Designing a minibinder against a bacterial pyrophosphokinase

The site on this target mixes greasy side chains with acidic ones, across helices, loops and an exposed strand. A binder has to cover the nonpolar patches without stranding charges or backbone groups away from water. The target is 2-amino-4-hydroxy-6-hydroxymethyldihydropteridine pyrophosphokinase from a Rhodospirillaceae bacterium, and the binder has 74 residues.

Target sequence: MVKVYIGIGSNLGDRVDNLHRALAAIDAFMTLEELSGVYETEPKYVLDQPAFLNMAVAGNCEMKPEELLASLKEAEVKIGRVPAAERYGPRAIDLDILFFGDQVVDQPDLQVPHPLIAEREFVLKPLADIAPQFRHPLAGRTIAEMLMALEVEGEAKAISVDV

Starting binder: MLKVEIKREGKKVTIIVEQEDGNKVKMIDDNGSVTIKLIRAKPLKDPEEKIETFKRFIEVHKIVMKLMKEVLAQ

Folding the sequences together gives this model.
Amino acid sequence: MVKVYIGIGSNLGDRVDNLHRALAAIDAFMTLEELSGVYETEPKYVLDQPAFLNMAVAGNCEMKPEELLASLKEAEVKIGRVPAAERYGPRAIDLDILFFGDQVVDQPDLQVPHPLIAEREFVLKPLADIAPQFRHPLAGRTIAEMLMALEVEGEAKAISVDV
Amino acid sequence: MLKVEIKREGKKVTIIVEQEDGNKVKMIDDNGSVTIKLIRAKPLKDPEEKIETFKRFIEVHKIVMKLMKEVLAQ
Repeated sequence: MVKVYIGIGSNLGDRVDNLHRALAAIDAFMTLEELSGVYETEPKYVLDQPAFLNMAVAGNCEMKPEELLASLKEAEVKIGRVPAAERYGPRAIDLDILFFGDQVVDQPDLQVPHPLIAEREFVLKPLADIAPQFRHPLAGRTIAEMLMALEVEGEAKAISVDV
Repeated sequence: MLKVEIKREGKKVTIIVEQEDGNKVKMIDDNGSVTIKLIRAKPLKDPEEKIETFKRFIEVHKIVMKLMKEVLAQ
């Protein structure tokens, strides 16, 4: 069993309901033990998009990283039922592997840890809720340290929201 | 009705919030080392029941986070 962190995002439809459905779907193949709060952020690259709701979760996984990715992609399709048209366009749900224990996987379709974690406040703030002292296996910095460094750069803020 | 337990042992603070159905959220802050756990009273099998249960966990998690911030500020 390996402890895994998953990022969850939604900016299409009933975003809160999409988060709830994602949690239930993920729990079918890995037991969720830790949930972050929910954060709302403006999309950085496509301004006419609805704001994202984001959260992070953790649980123990018995699958290999590739199998987990396949399960997450299946869940995205089941929840959304509408294919995404653009990389940064509106999405019913987006499920990302953030960390798979301290493993490093570098394949064309699968990169773990997720390559943009240190650059994304909407990933780091939820992670800091549940694992501020978890150390990134490549960067060698904790989640809290990466979040602090990013706040100095002054980008759009993720804001904790009631759901 | 939520039941709240707060325990402070030096620099370690434990907060447990229990829901009416026995599900709990437990947060420990031990001098900056944080753990948050979901504690299920029973296994969940029905997908609709899971959705409702996780909706409630998110609500309670926010309460626990707010309480922890208030306790640590004292």

Every structure and outcome here is computed, and none has been checked by experiment. Substitutions are always in the binder, and each variant is compared with the baseline, the best design up to that point.

1. Can you tell me whether S33E damages the interface? Prediction: Yes, binding likely suffers badly. Binder S33, on the fourth strand, only grazes target Q133, and with glutamate no reliable complex emerges. A longer, negative side chain may be unwelcome near this acidic surface.

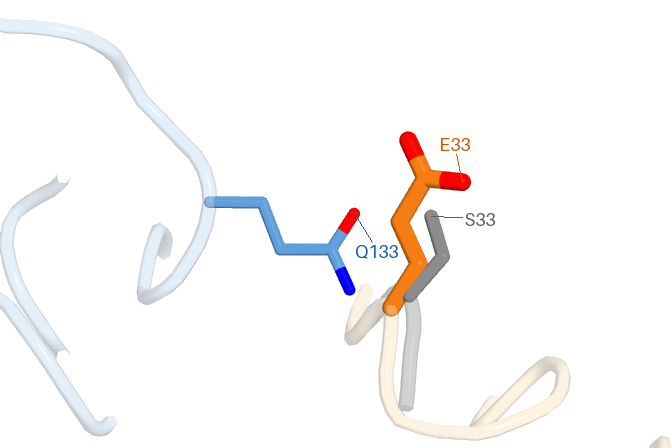
S33E is laid onto the earlier pose beside target Q133, with the old side chain gray, the new one orange and target residues blue. These views use one predicted model apiece and draw its polar contacts as dashes; the discussion ignores those that don't recur across predictions.

2. If we introduce I36V and F54V, should the binder improve? Prediction: No, expect a steep decline. Binder I36, on the same strand, rests on target I130, while F54, on the helix, covers target L23, A24, D27 and L32. The variant has no dependable placement, perhaps because both substitutions remove nonpolar bulk.

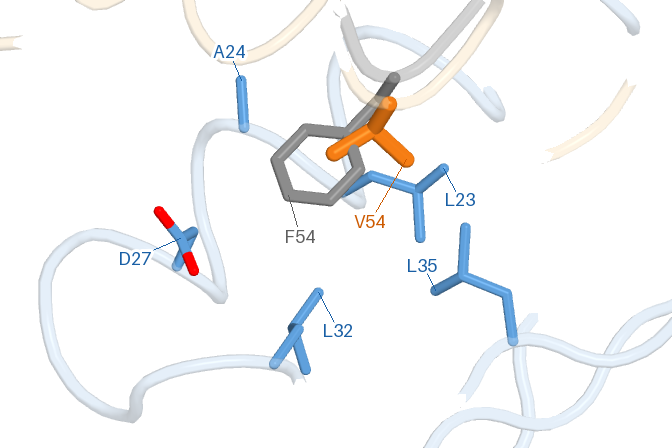
F54V is overlaid on the earlier pose near target L23, A24, D27 and L32.

3. How do G32N and K55R change binding? Prediction: They erode it severely. The binder's loop residue G32 makes a backbone hydrogen bond to target Q133, and helical K55 lies against target H20. The modelled pose becomes uncertain. Asparagine may restrict a loop that needs glycine's flexibility, though arginine could also be responsible.

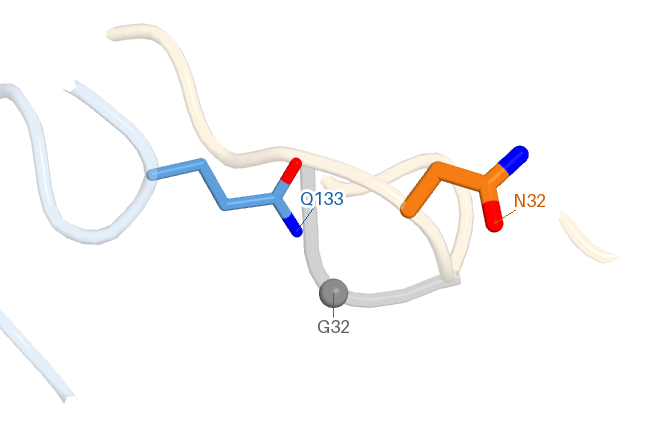
G32N is set on the earlier pose beside target Q133.

4. True or false: R40M with P47M makes a weaker binder. Prediction: True, much weaker, with no trustworthy pose. Binder R40, in a loop, forms a salt bridge with target D27 and a hydrogen bond to the target L32 backbone; helical P47 just brushes target A24. Methionine cannot replace arginine's polar links, a plausible cause.

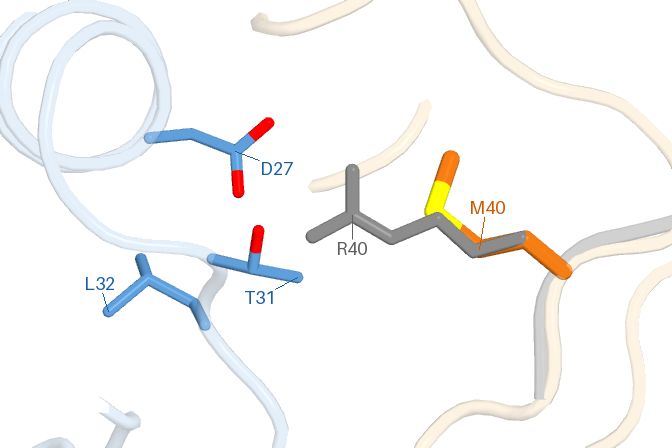
R40M is superimposed on the earlier pose with target D27, T31 and L32.

5. Do S33V and L38Q weaken or strengthen the grip? Prediction: They weaken it greatly. Binder S33 makes little contact, but L38 pairs its backbone with target E33 and nestles against target L35. The variant finds no convincing fit, possibly because polar glutamine suits that leucine contact poorly.

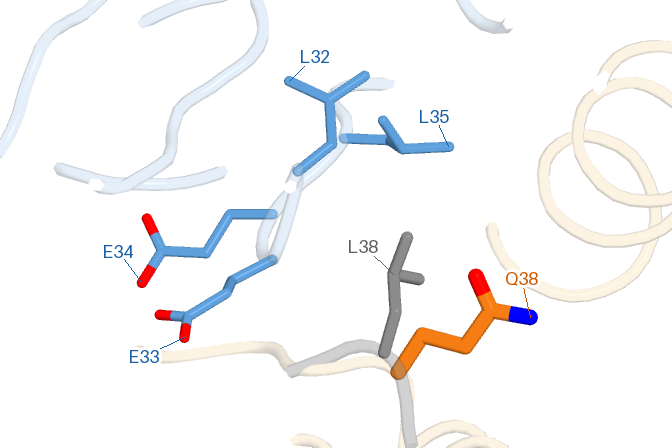
L38Q is placed on the earlier pose along target L32 to L35.

6. Do F54L and H61Q damage the interface? Prediction: Yes, binding likely suffers heavily. Leucine shrinks the binder's cover over target L23 and L32, while glutamine replaces a helix histidine that touches target S36 and hydrogen-bonds to the target L35 backbone. Either change could explain why no clear pose remains.

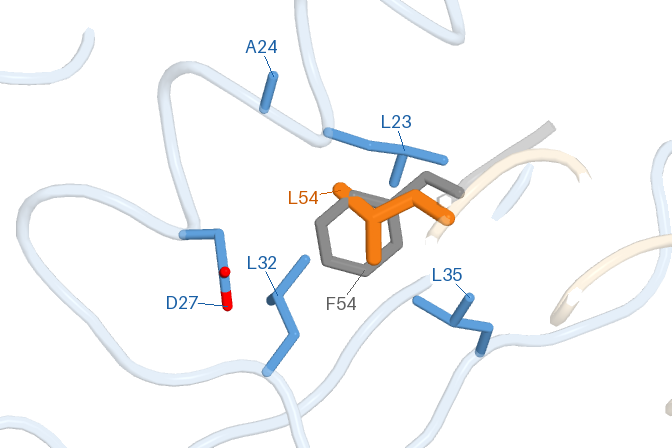
F54L is shown with target L23, A24, D27 and L32.

7. Should we expect F54W to improve the binder? Prediction: No, expect a sharp decline. Tryptophan keeps an aromatic ring where phenylalanine meets target L23, A24, D27 and L32, yet the complex cannot be placed with confidence. The larger, rigid ring may not fit.

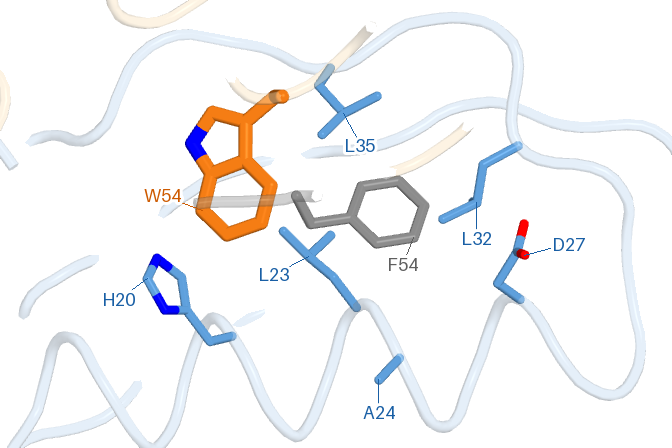
F54W is shown among target H20, L23, A24, D27 and L32.

8. Briefly, what do V34L and K55H do to binding? Prediction: They erode it drastically. Binder V34 sits against target P132, and K55 against target H20. No secure pose survives. Leucine favors strands less than valine does, but its effect cannot be separated from histidine's.

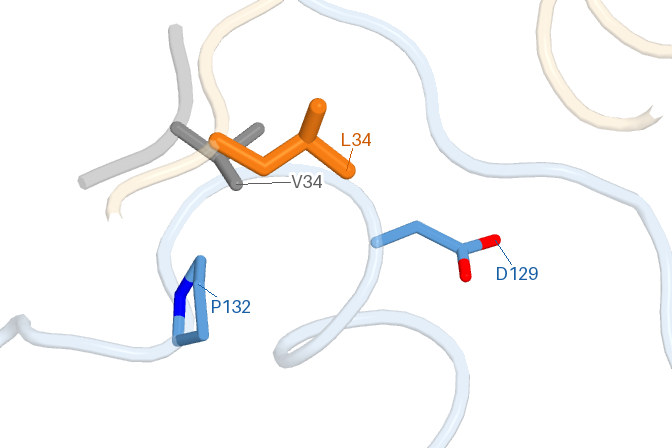
V34L is laid over the earlier pose near target D129 and P132.

9. True or false: K50F weakens the binder. Prediction: True, and by a lot. On the binder helix, K50 lies across target A24 and forms a salt bridge with target D27. Phenylalanine gives no credible pose, suggesting that a nonpolar ring cannot stand in for that charge pair.

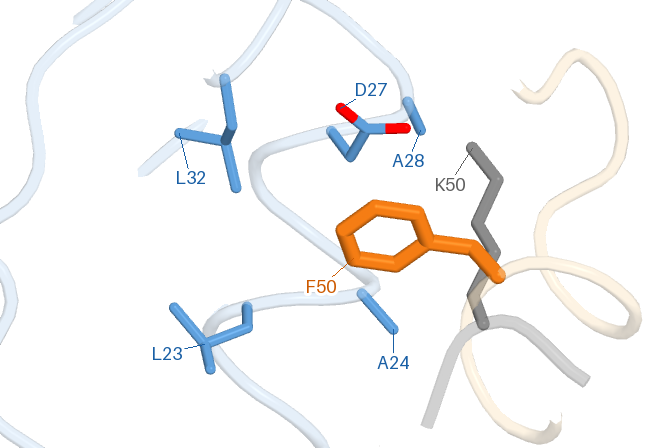
K50F is shown near target A24, D27 and A28.

10. Could you advise whether I51V and F57N weaken or strengthen the grip? Prediction: They weaken it markedly, leaving the pose in doubt. Binder I51 contacts target H20 and R21, while F57 only skims target L35. These modest contacts hardly explain the loss; asparagine might unsettle the binder's own helix.

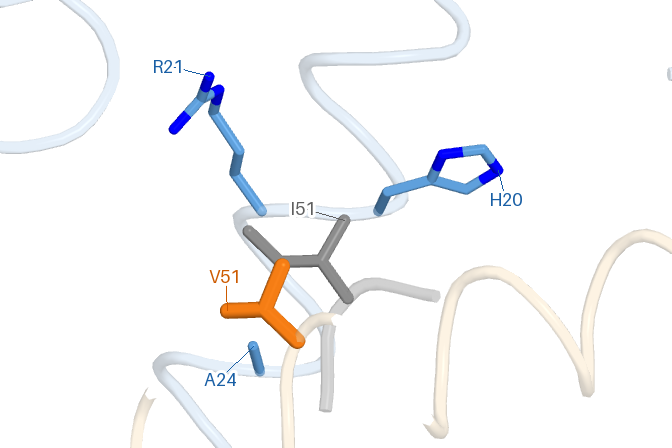
I51V is shown beside target H20, R21 and A24.

11. Does F54D damage the interface? Prediction: Yes, binding likely suffers severely, and no reliable pose is found. Aspartate probably fails twice over, uncovering target L23 and L32 and bringing a negative charge close to target D27.

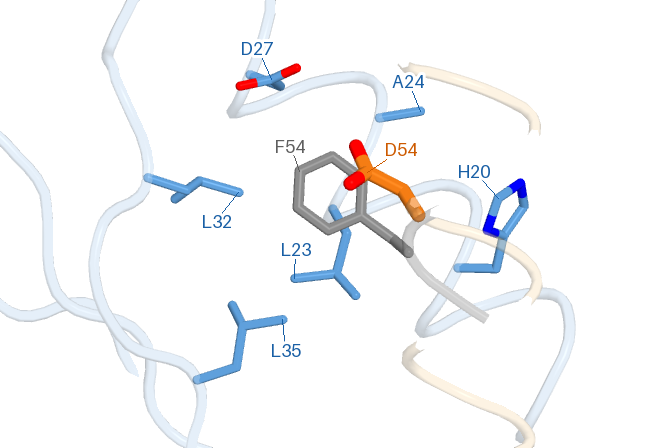
F54D is shown with target L23, A24, D27 and L32.

12. If we introduce F54M and K55E, should the binder improve? Prediction: Yes, a large improvement is expected. M54 meets the same four target residues as phenylalanine, while E55 gives up the target H20 contact. The pose shifts: binder S33 and T35 gain hydrogen bonds to target D129, and V34 moves from target P132 to G37. The binder loses K37's salt bridge to target E33 and K50's contact with target A24. Flexible methionine may permit this reseating, but neither substitution is tested alone. Both enter the baseline.

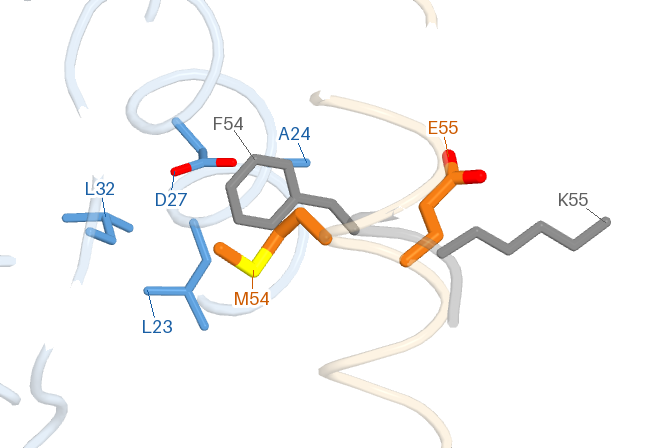
F54M and K55E are shown with target L23, A24, D27 and L32, the old binder laid onto the new pose.

13. How do Q19M and M65K change binding? Prediction: They leave it about as it is. Binder position 19, on the second strand, has no lasting target contact either way. Helical M65 grazes target D162 and V163, whereas lysine leans on V163 and hydrogen-bonds to its backbone. A bond at the chain's tip may be worth little, and the baseline stands.

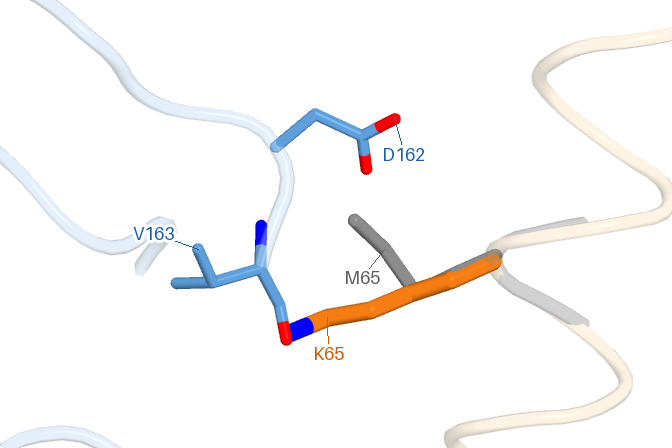
M65K is shown beside target D162 and V163.

14. True or false: T35S with K69D makes a weaker binder. Prediction: True, it becomes weaker. Serine on the binder strand loses threonine's hydrogen bond to the target D129 backbone, and aspartate on the helix loses lysine's salt bridge to target D162. Both losses may contribute.

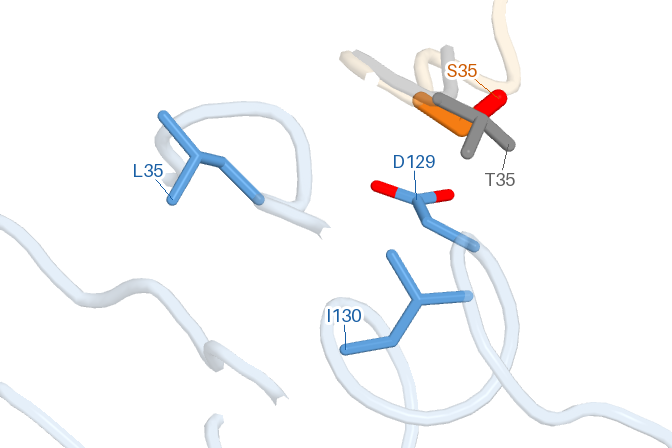
T35S is shown with target L35, D129 and I130.

15. Do L38E and R40Q weaken or strengthen the grip? Prediction: They weaken it greatly, and the pose becomes unreliable. Binder L38 lies on target L35 beside acidic E33, an awkward setting for glutamate. Glutamine also lacks the charge that pairs binder R40 with target D27.

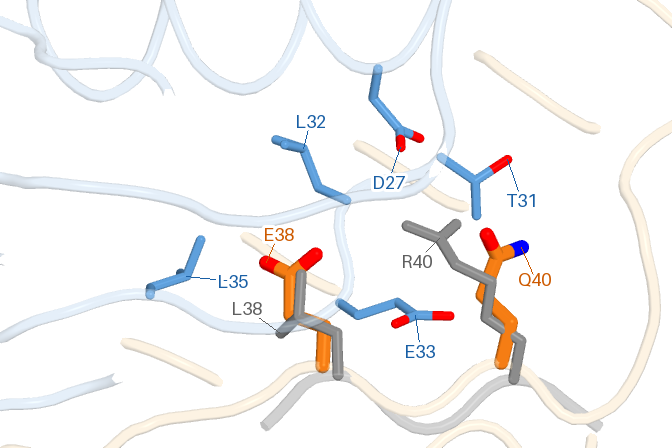
L38E and R40Q are overlaid on the earlier pose with target D27, L32, E33 and L35.

16. Can you tell me whether R40E and H61L damage the interface? Prediction: Yes, binding likely suffers badly, with no firm pose. Binder H61 now only brushes target V163, so the likelier cause is reversing the charge that faces target D27, although the pair does not isolate it.

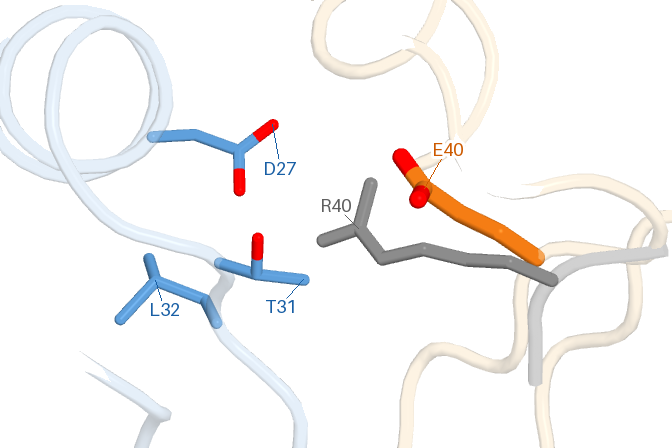
R40E is set on the earlier pose near target D27, T31 and L32.

17. Should T35R and I51T improve the binder? Prediction: Yes, improvement is expected. Binder R35 trades threonine's bond to target D129 for a salt bridge with target E34, and both lies against target I130 and hydrogen-bonds to its backbone. T51 drops a faint contact with target A28, and binder M54 loses target A24 and L32. Arginine's reach and charge plausibly drive the gain, though that is unproven. The baseline takes both substitutions.

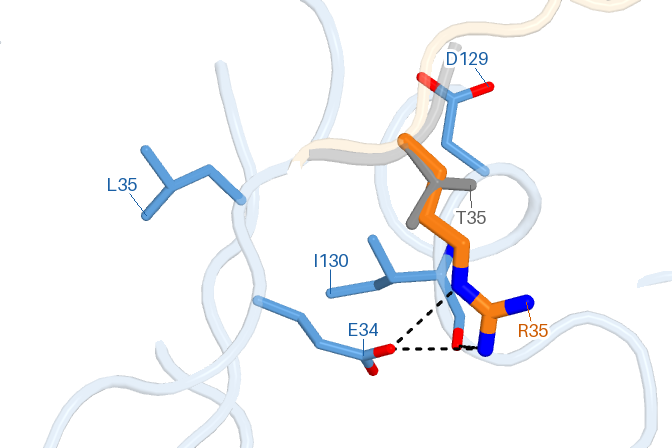
T35R is shown among target E34, L35, D129 and I130.

18. How do I36S and M54D change binding? Prediction: They erode it. Binder S36 keeps the backbone pairing with target L35 but loses the side-chain packing, and D54 leaves target L23 and scarcely reaches D27. Binder R35 also slips off target I130. New contacts from binder L38 and a salt bridge from K50 to target D27 apparently cannot repay the lost nonpolar cover.

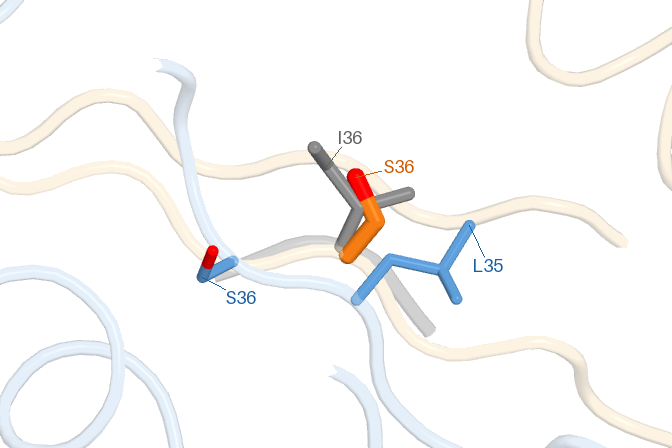
I36S is shown beside target L35 and S36.

19. True or false: H61I weakens the binder. Prediction: False, it becomes stronger. Histidine grazes target H20 and L35, and isoleucine only L35, so the benefit looks indirect. Binder L38 gains contact with target L32, while K50 settles against target D27 and hydrogen-bonds to the target M30 backbone. The substitution joins the baseline.

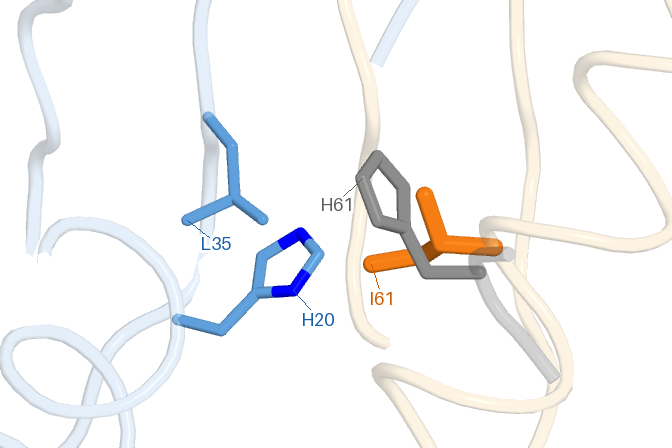
H61I is shown near target H20 and L35.

The best design carries T35R, I51T, F54M, K55E and H61I. It is predicted to bind far better than the start, with a confidently modelled interface.

Final binder: MLKVEIKREGKKVTIIVEQEDGNKVKMIDDNGSVRIKLIRAKPLKDPEEKTETMERFIEVIKIVMKLMKEVLAQ

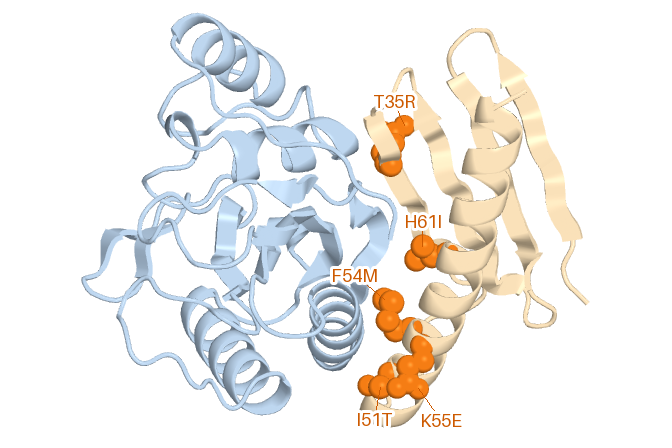
The whole final complex shows the target in pale blue, the binder in pale orange and the side chains that differ from the start as orange spheres.

The predictions favor a binder strand whose V34, I36 and L38 pair backbones with target G37, L35 and E33 and pack nonpolar side chains there. Small binder S33 hydrogen-bonds to target D129, and long R35 rests on target I130, although its salt bridge does not persist in the final model. On the binder helix, they favor flexible M54, alongside E55, over target L23, A24 and L32, with I58 against target H20 and L23 and isoleucine at 61. Positive side chains suit the acidic spots: binder R40 and K50 near target D27, and K69 near target D162. The models discourage tryptophan or aspartate at binder position 54 and phenylalanine at 50. On the weaker evidence of paired substitutions, they also discourage polar replacements at 36 or 38 and removing the positive charge at 40 or 69.